Side-chain swaps in a minibinder for a TetR family regulator

The target was a TetR family transcriptional regulator from Actinomycetaceae: MQSKRRTGEELLDALAAAIMAELTEHGYQNLTFEGVARRAKTSKPVLYRRFTTRSEMVTFAAVRTAPTFLTELQGSTSLRKDFQNLVNVLQRWMEHIEIVTVLGVLSEASPQQREHFSAVTVHPGLVAVTRLYRAAIARGELSEAVLDPFYVRFPMLLLLADILTRGKVDKTELMKLVDRVIIPRLTTL

The starting binder was: MSEEEYKIFIKFLKDNLTKEDFDLVLQFMTLDQLNNWKEYDAYSVVREYGLDTKDYDDFVDEELAKQ

Predicted complex (target, then binder):
């Protein structure tokens, strides 16, 4: 007999697929537990056992099916190329889940749910940035000063602010931030 | 997750990540976040670090069987 946890993984995959399909067809504001249950061919109690709110459901599904930062940011020999790859991952994330959906999720989230959202989305990006910095330090491109938490957060803060205020990923504008602000600041520490 | 499941999850990460990566996991997660995590959150982290969720499942089963 297969382990109970593997059967649970199959259910979680089915739930994530149904949630994403409902999100694509109806949008965040029209997503309901009933619609998800119907598409997944399951019952609302199965969903309520796992999720309290639709914000929580959508966070789960988006993260489970999204590009991962660490596996997508495989090394290069250049800090600039690594930032280009980071921008590419951010674009794939925003193609995966629309900005309006992210805003809906966050607007309905409790403070603890917002922290959880960050822990499963933004924090892996910060780990990826730290790894890129360490490789660049080893190559002699950056000093260890960049490992200060402020500078680890610095690229994500700027890039995400541009994406959120613009309402979309504009890779040309993001790379201007990288070339004109982020890299020059990091390399002069 | 139960306290026991949480301990097993953290042990799996410690055993399978480099010390540097494990320290980064702990740097970016608070105890409150960890205490409120669900089973599916553990799978998300395992996936993010490129670890095999099947290996994690086997590890959990082995650890629970010791009780």
């Amino acid at each position: 007999m297969q382990s109970k946890r593997r059967t649970g993984e199959e259910l979680l995959d089915a739930l994530a697929a149904a949630i994403m399909a409902e999100l694509t067809e109806h949008g965040y504001q029209n997503l309901t537990f009933e619609g998800v249950a119907r598409r997944a061919k399951t019952s609302k109690p199965v969903l309520y056992r796992r999720f309290t709110t639709r914000s929580e459901m959508v966070t789960f599904a988006a993260v489970r099916t999204a590009p991962t930062f660490l596996t997508e940011l495989q090394g290069s020999t250049s800090l600039r190329k690594d930032f280009q790859n980071l921008v590419n991952v951010l674009q794939r994330w925003m193609e995966h889940i629309e900005i309006v959906t992210v805003l809906g999720v966050l607007s309905e989230a409790s403070p603890q749910q917002r922290e959880h959202f960050s822990a499963v989305t933004v924090h892996p990006g910060l780990v990826a940035v730290t790894r890129l910095y360490r490789a660049a330090i080893a190559r002699g491109e950056l000093s260890e000063a960049v490992l200060d938490p402020f500078y680890v957060r610095f690229p994500m803060l700027l890039l995400l602010a541009d994406i959120l205020t613009r309402g979309k990923v504009d890779k040309t504008e993001l790379m201007k931030l990288v070339d004109r602000v982020i890299i020059p600041r990091l390399t002069t520490l | 997750m139960s306290e026991e499941e949480y301990k097993i999850f953290i042990k799996f990460l410690k055993d399978n990540l480099t010390k540097e990566d494990f320290d980064l996991v702990l740097q970016f997660m608070t105890l409150d976040q960890l205490n409120n995590w669900k089973e599916y959150d553990a799978y998300s982290v395992v996936r993010e670090y490129g670890l095999d969720t099947k290996d994690y499942d086997d590890f959990v089963d082995e650890e629970l069987a010791k009780q």

All structures and effects were computed, not measured, with each effect drawn from a comparison of predicted interfaces.

The first mutant changed the binder's Asp41 to Thr and Tyr56 to Lys. Asp41, in a loop, had hydrogen-bonded to and rested against target His116, while Tyr56 in helix 5 had grazed Arg5. Predicted affinity was far lower than the starting binder's. No reliable pose emerged, leaving the cause unclear.

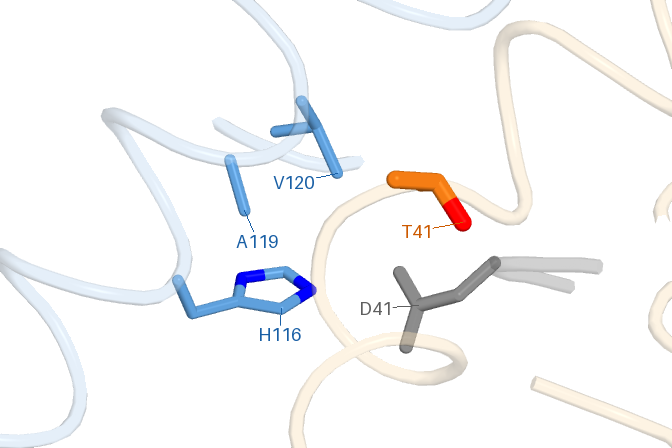
Asp41 to Thr, overlaid on the earlier pose, with the old side chain gray, the new one orange, and target His116, Ala119 and Val120 blue. In every panel, a dashed line is a polar contact in that particular model; the text follows the consensus of the predictions, so the two can differ.

Next came Met29 to Trp and Tyr49 to Phe. Loop residue Met29 had no consistent partner, and Tyr49 in helix 4 lay against target Leu70 and Val127. The swaps made the predicted interaction far stronger, and this mutant became the parent sequence. Trp29 covered target His123, Pro124 and Val127 and hydrogen-bonded to the Ala119 backbone, while Phe49 kept the tyrosine's contacts. Burying more nonpolar surface and shedding a hydroxyl beside greasy residues may both have helped.

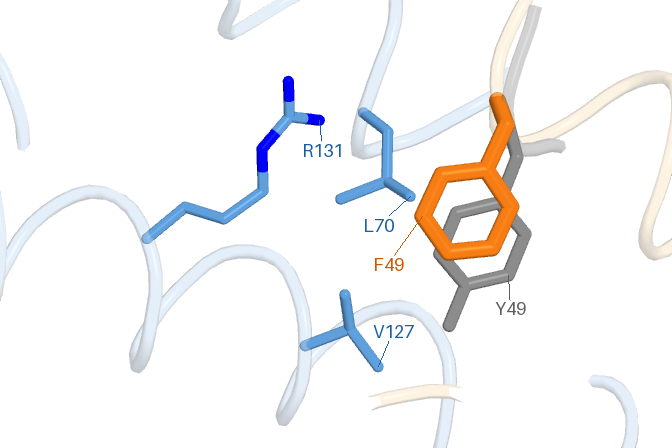
Tyr49 to Phe, with target Leu70, Val127 and Arg131.

Asn36 to Lys and Gly50 to Gln followed. Asn36 in helix 3 had touched and hydrogen-bonded to target Gln112, and loop residue Gly50 had brushed Thr71. Predicted binding stayed about flat, so the parent was kept. Lys36 found no lasting partner, while Gln50 bonded to target Gln74, perhaps an even trade.

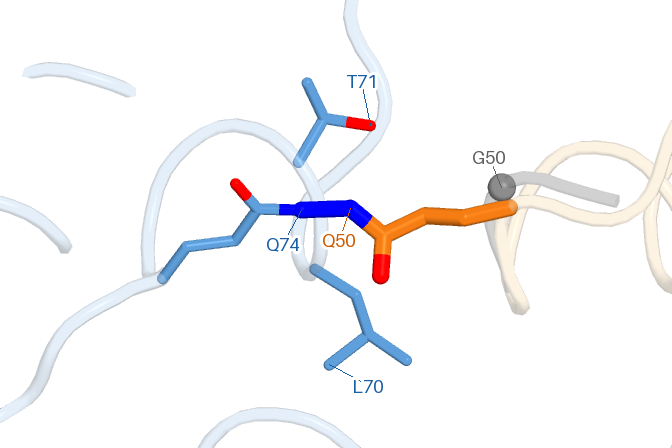
Gly50 to Gln, with target Leu70, Thr71 and Gln74.

Another mutant paired Asp21 to Glu with Tyr43 to Glu. Asp21 in helix 2 had formed a salt bridge with target Arg131. Tyr43 in helix 4 had hydrogen-bonded to target Arg5 and leaned on Glu9 and Leu12. This binder was predicted to bind far worse and could not be placed with confidence. Replacing a ring with a negative charge near Glu9 was one possible cause.

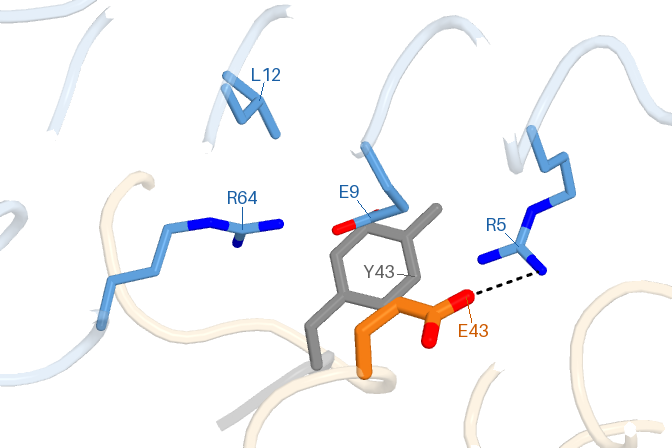
Tyr43 to Glu, with target Arg5, Glu9, Leu12 and Arg64.

Trp37 to Thr was tried with Lys54 to Asp. Loop residue Trp37 had covered target His116, Ala119 and Val120, and Lys54 in helix 5 had sat against the like-charged Arg6. The predicted outcome was a large loss of affinity. Asp54 gained a salt bridge to target Arg6 but lay near Glu9, and Thr37 lost hold of the target. The missing ring probably outweighed the new charge pair.

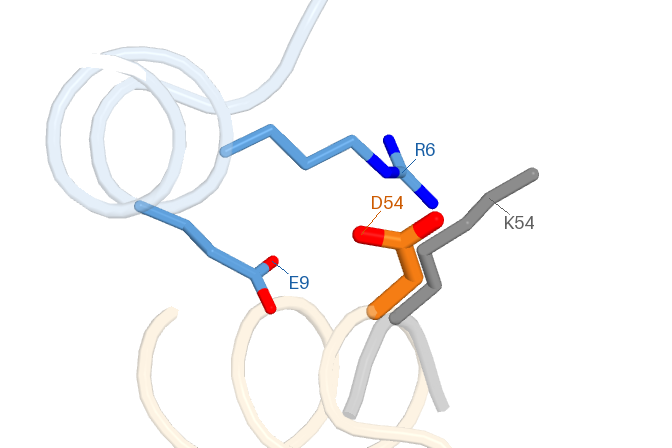
Lys54 to Asp, with target Arg6 and Glu9.

In helix 5, Asp57 to Gln was combined with Val60 to Tyr. Both old residues had touched target Arg5, with Asp57 forming a salt bridge but also sitting near Glu9. The predicted result was a wash, and the parent stayed. Gln57 bonded to the target's Arg5 backbone and met Arg6, while Tyr60 made no lasting contact. Relief of repulsion may have offset the lost bridge.

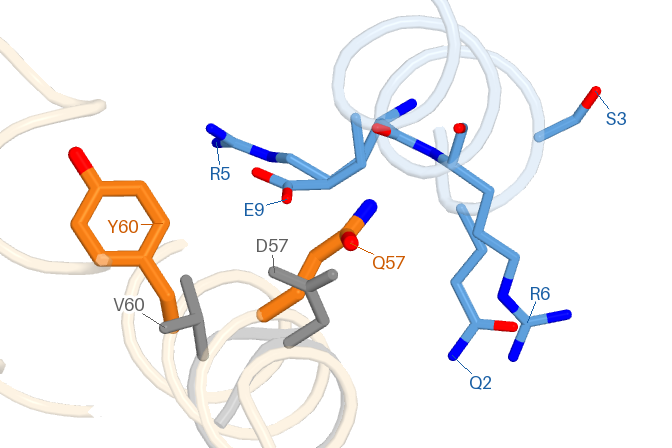
Asp57 to Gln and Val60 to Tyr, with target Gln2, Ser3, Arg5, Arg6 and Glu9.

The next swaps were Leu24 to Glu and Val60 to Glu. Leu24 in helix 2 had rested on target Val127 and Thr130, and Val60 on Arg5. Affinity appeared lower than the parent's in the prediction. The pose shifted, with Glu24 bridging to target Arg131 and Glu60 to Arg5 and Arg6. These bridges apparently could not repay the lost nonpolar packing.

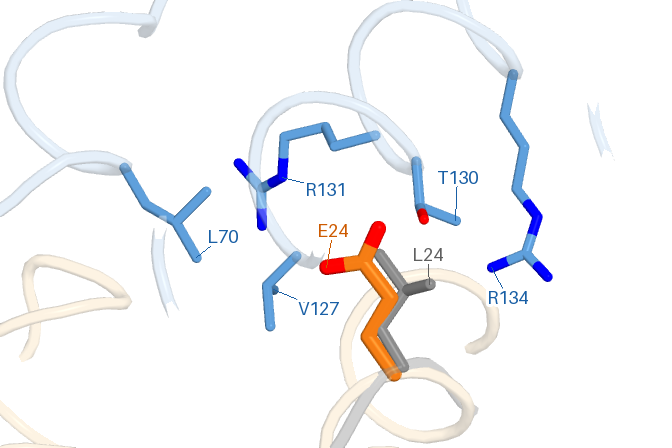
Leu24 to Glu, with the old binder overlaid on the new pose beside target Leu70, Val127, Thr130, Arg131 and Arg134.

Glu20 to Tyr and Phe28 to Gln both altered helix 2. Glu20 had only skimmed target Arg134, whereas Phe28 had nestled against His123, Leu126 and Val127, its backbone bonded to His123. The modelled interaction became far weaker. Tyr20 lay against target Arg134, and Gln28 kept the backbone bond but no longer packed on His123. A polar amide probably suited this largely nonpolar patch poorly.

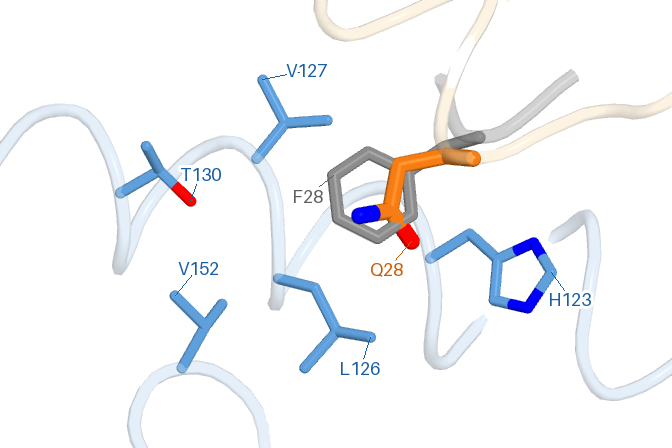
Phe28 to Gln, with target His123, Leu126, Val127, Thr130 and Val152.

Phe28 to Gln was then paired with Phe49 to Trp, at the helix 4 position touching target Leu70 and Val127. Predicted binding went down sharply. Trp49 additionally reached target Arg131, but Gln28 lost Leu126 and the backbone bond, and the binder's Trp29 lost much of its grip. Suspicion fell on the shared Gln28 swap, although it was never tested alone.

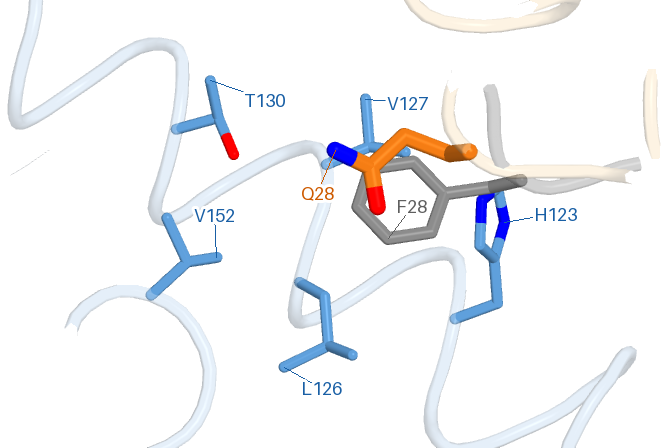
Phe28 to Gln in this pairing, with target His123, Leu126, Val127, Thr130 and Val152.

A further mutant carried Asp21 to Asn and Phe28 to Met, changing the partners of target Arg131 and the His123 patch. It was expected to bind worse than the parent. Neutral Asn21 lost the salt bridge, and Met28 kept target Leu126 and Val127 but stopped packing against His123. The missing charge, the missing ring or both could have been responsible.

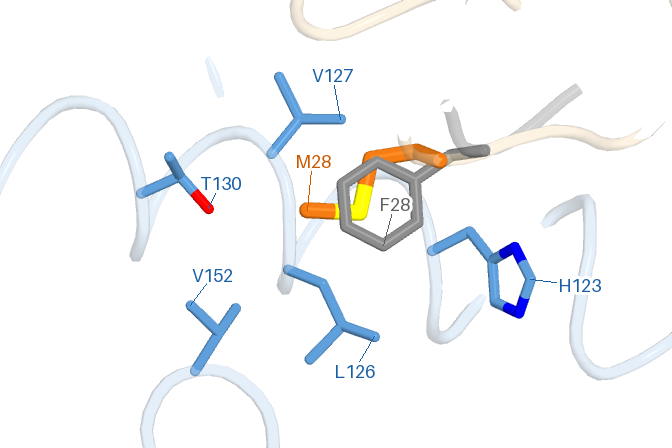
Phe28 to Met, with target His123, Leu126, Val127, Thr130 and Val152.

Trp29 to Ile came with Val60 to Met. Trp29 had spanned target Ala119, His123, Pro124 and Val127, while Val60 had touched Arg5. The prediction was a loss of affinity. Met60 preserved its contact, but Ile29 made no stable one, suggesting that this loop position needed the indole's reach as well as its hydrophobicity.

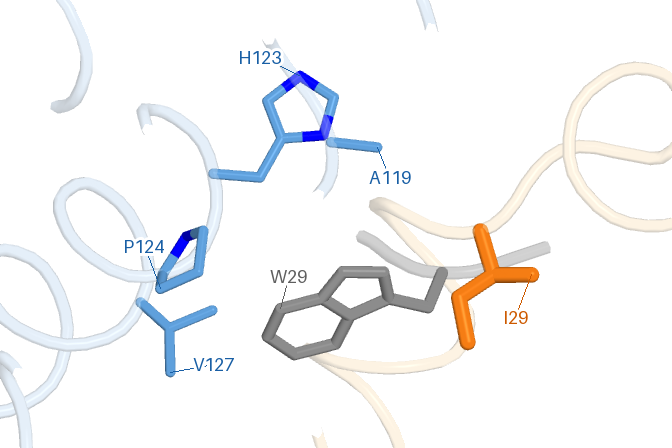
Trp29 to Ile, with target Ala119, His123, Pro124 and Val127.

Trp29 to Ile was also combined with Tyr40 to Ile. Loop residue Tyr40 had sat against target Leu12, Phe51 and Phe60. Compared with the parent, the computed outcome was a large loss. No dependable pose was found, possibly because both aromatic anchors had gone at once.

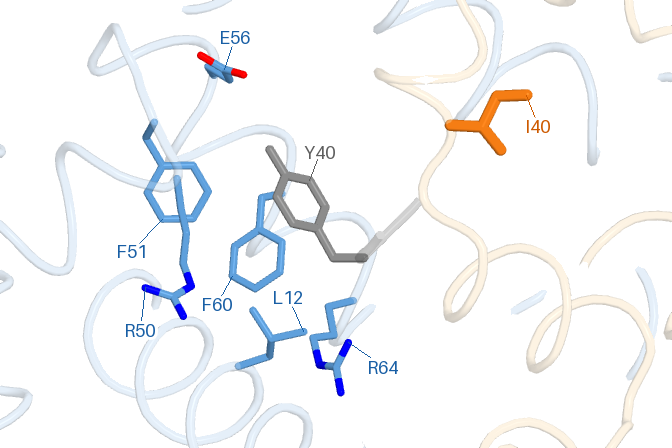
Tyr40 to Ile, overlaid on the earlier pose beside target Leu12, Arg50, Phe51, Glu56, Phe60 and Arg64.

The following mutant changed Asn36 to Arg and Trp37 to Tyr. Asn36 had bonded to target Gln112, and Trp37 had covered His116, Ala119 and Val120. Predicted affinity was higher, and this became the new parent sequence. Tyr37 kept the tryptophan's partners, while Arg36 only grazed target His116. The pose shifted: binder Gln27 bonded to target Arg134 and binder Phe28 reached Thr130, though Trp29 gave up some contacts. A smaller ring may have allowed this reseating, but neither swap was isolated.

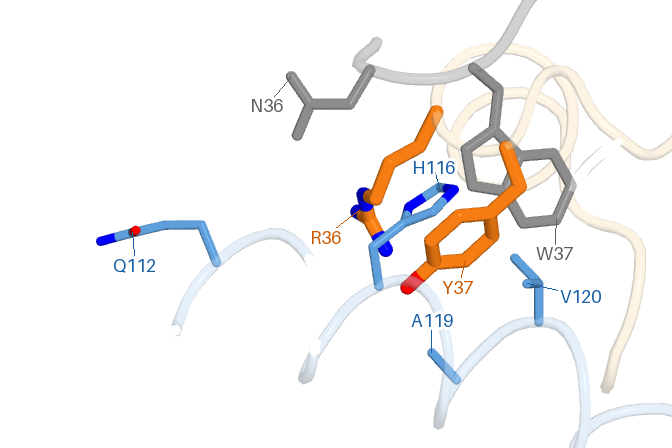
Trp37 to Tyr and Asn36 to Arg, with target Gln112, His116, Ala119 and Val120.

Thr18 to Ser and Tyr40 to Met were both loop swaps. Thr18 had no regular partner, while Tyr40 now lay on target Val63, Val120 and Pro124 and bonded to the Val120 backbone. The swaps made the predicted interaction far weaker. Ser18 stayed clear of the target, but Met40 moved to target Leu12, Phe51 and Phe60, and helix 2 lost its recent gains. Tyrosine's ring and hydrogen bond had probably supported the newer pose.

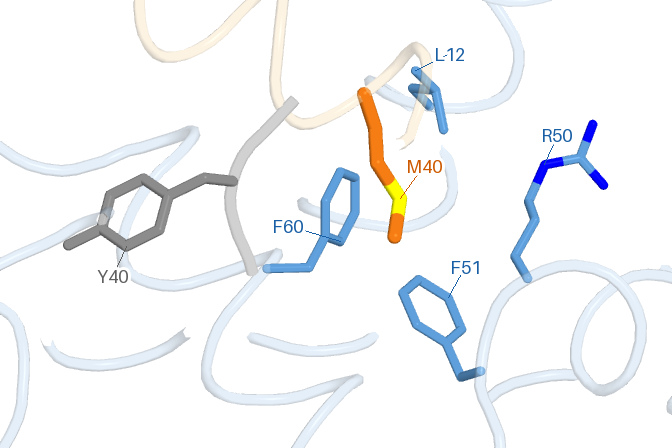
Tyr40 to Met, with the old binder overlaid on the new pose beside target Leu12, Arg50, Phe51 and Phe60.

Asn16 to Phe in helix 1 was paired with Thr30 to Ser in a loop. Neither old residue had consistently touched the target. Predicted binding stayed about level, and the parent was retained. The new side chains also made no lasting contact, which likely explained the result.

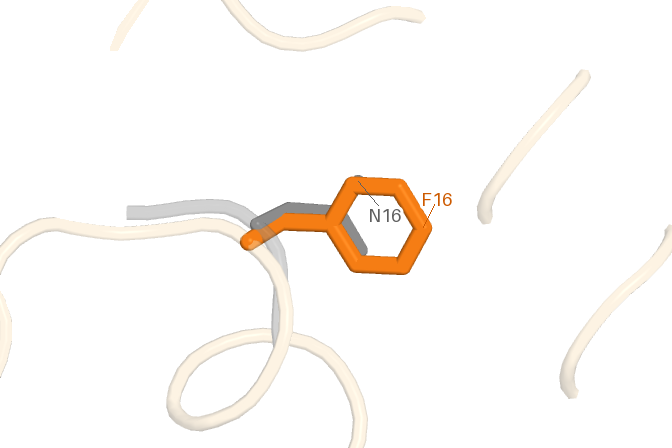
Asn16 to Phe, with no target residue close enough to be drawn.

The best design carried Met29 to Trp, Asn36 to Arg, Trp37 to Tyr and Tyr49 to Phe, and was predicted to bind far better than the starting binder: MSEEEYKIFIKFLKDNLTKEDFDLVLQFWTLDQLNRYKEYDAYSVVREFGLDTKDYDDFVDEELAKQ

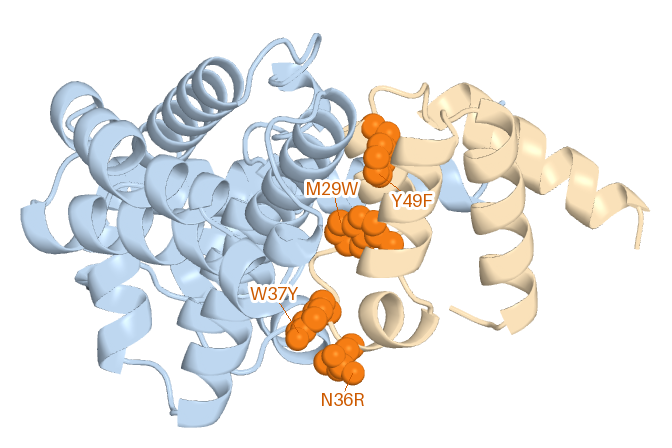
The final complex, with the target pale blue, the binder pale orange and the changed side chains as orange spheres.

Overall, the predictions favored aromatic side chains along the target helix running from His116 to Thr130: binder Phe28 against His123, Leu126 and Val127, Trp29 against His123, Tyr37 over His116, Ala119 and Val120, and Tyr40 beside Val120 and Pro124. Binder Leu24 and Phe49 added nonpolar cover at target Val127 and Leu70. At the edges, the favored design kept binder Asp21 paired with target Arg131, Tyr43 against Arg5 and Glu9, and acidic helix 5 residues facing Arg5 and Arg6.

The predictions argued against replacing those rings with polar or aliphatic side chains, or giving up nonpolar packing for extra salt bridges. Because every mutant carried two swaps, these preferences for individual positions remained inferences.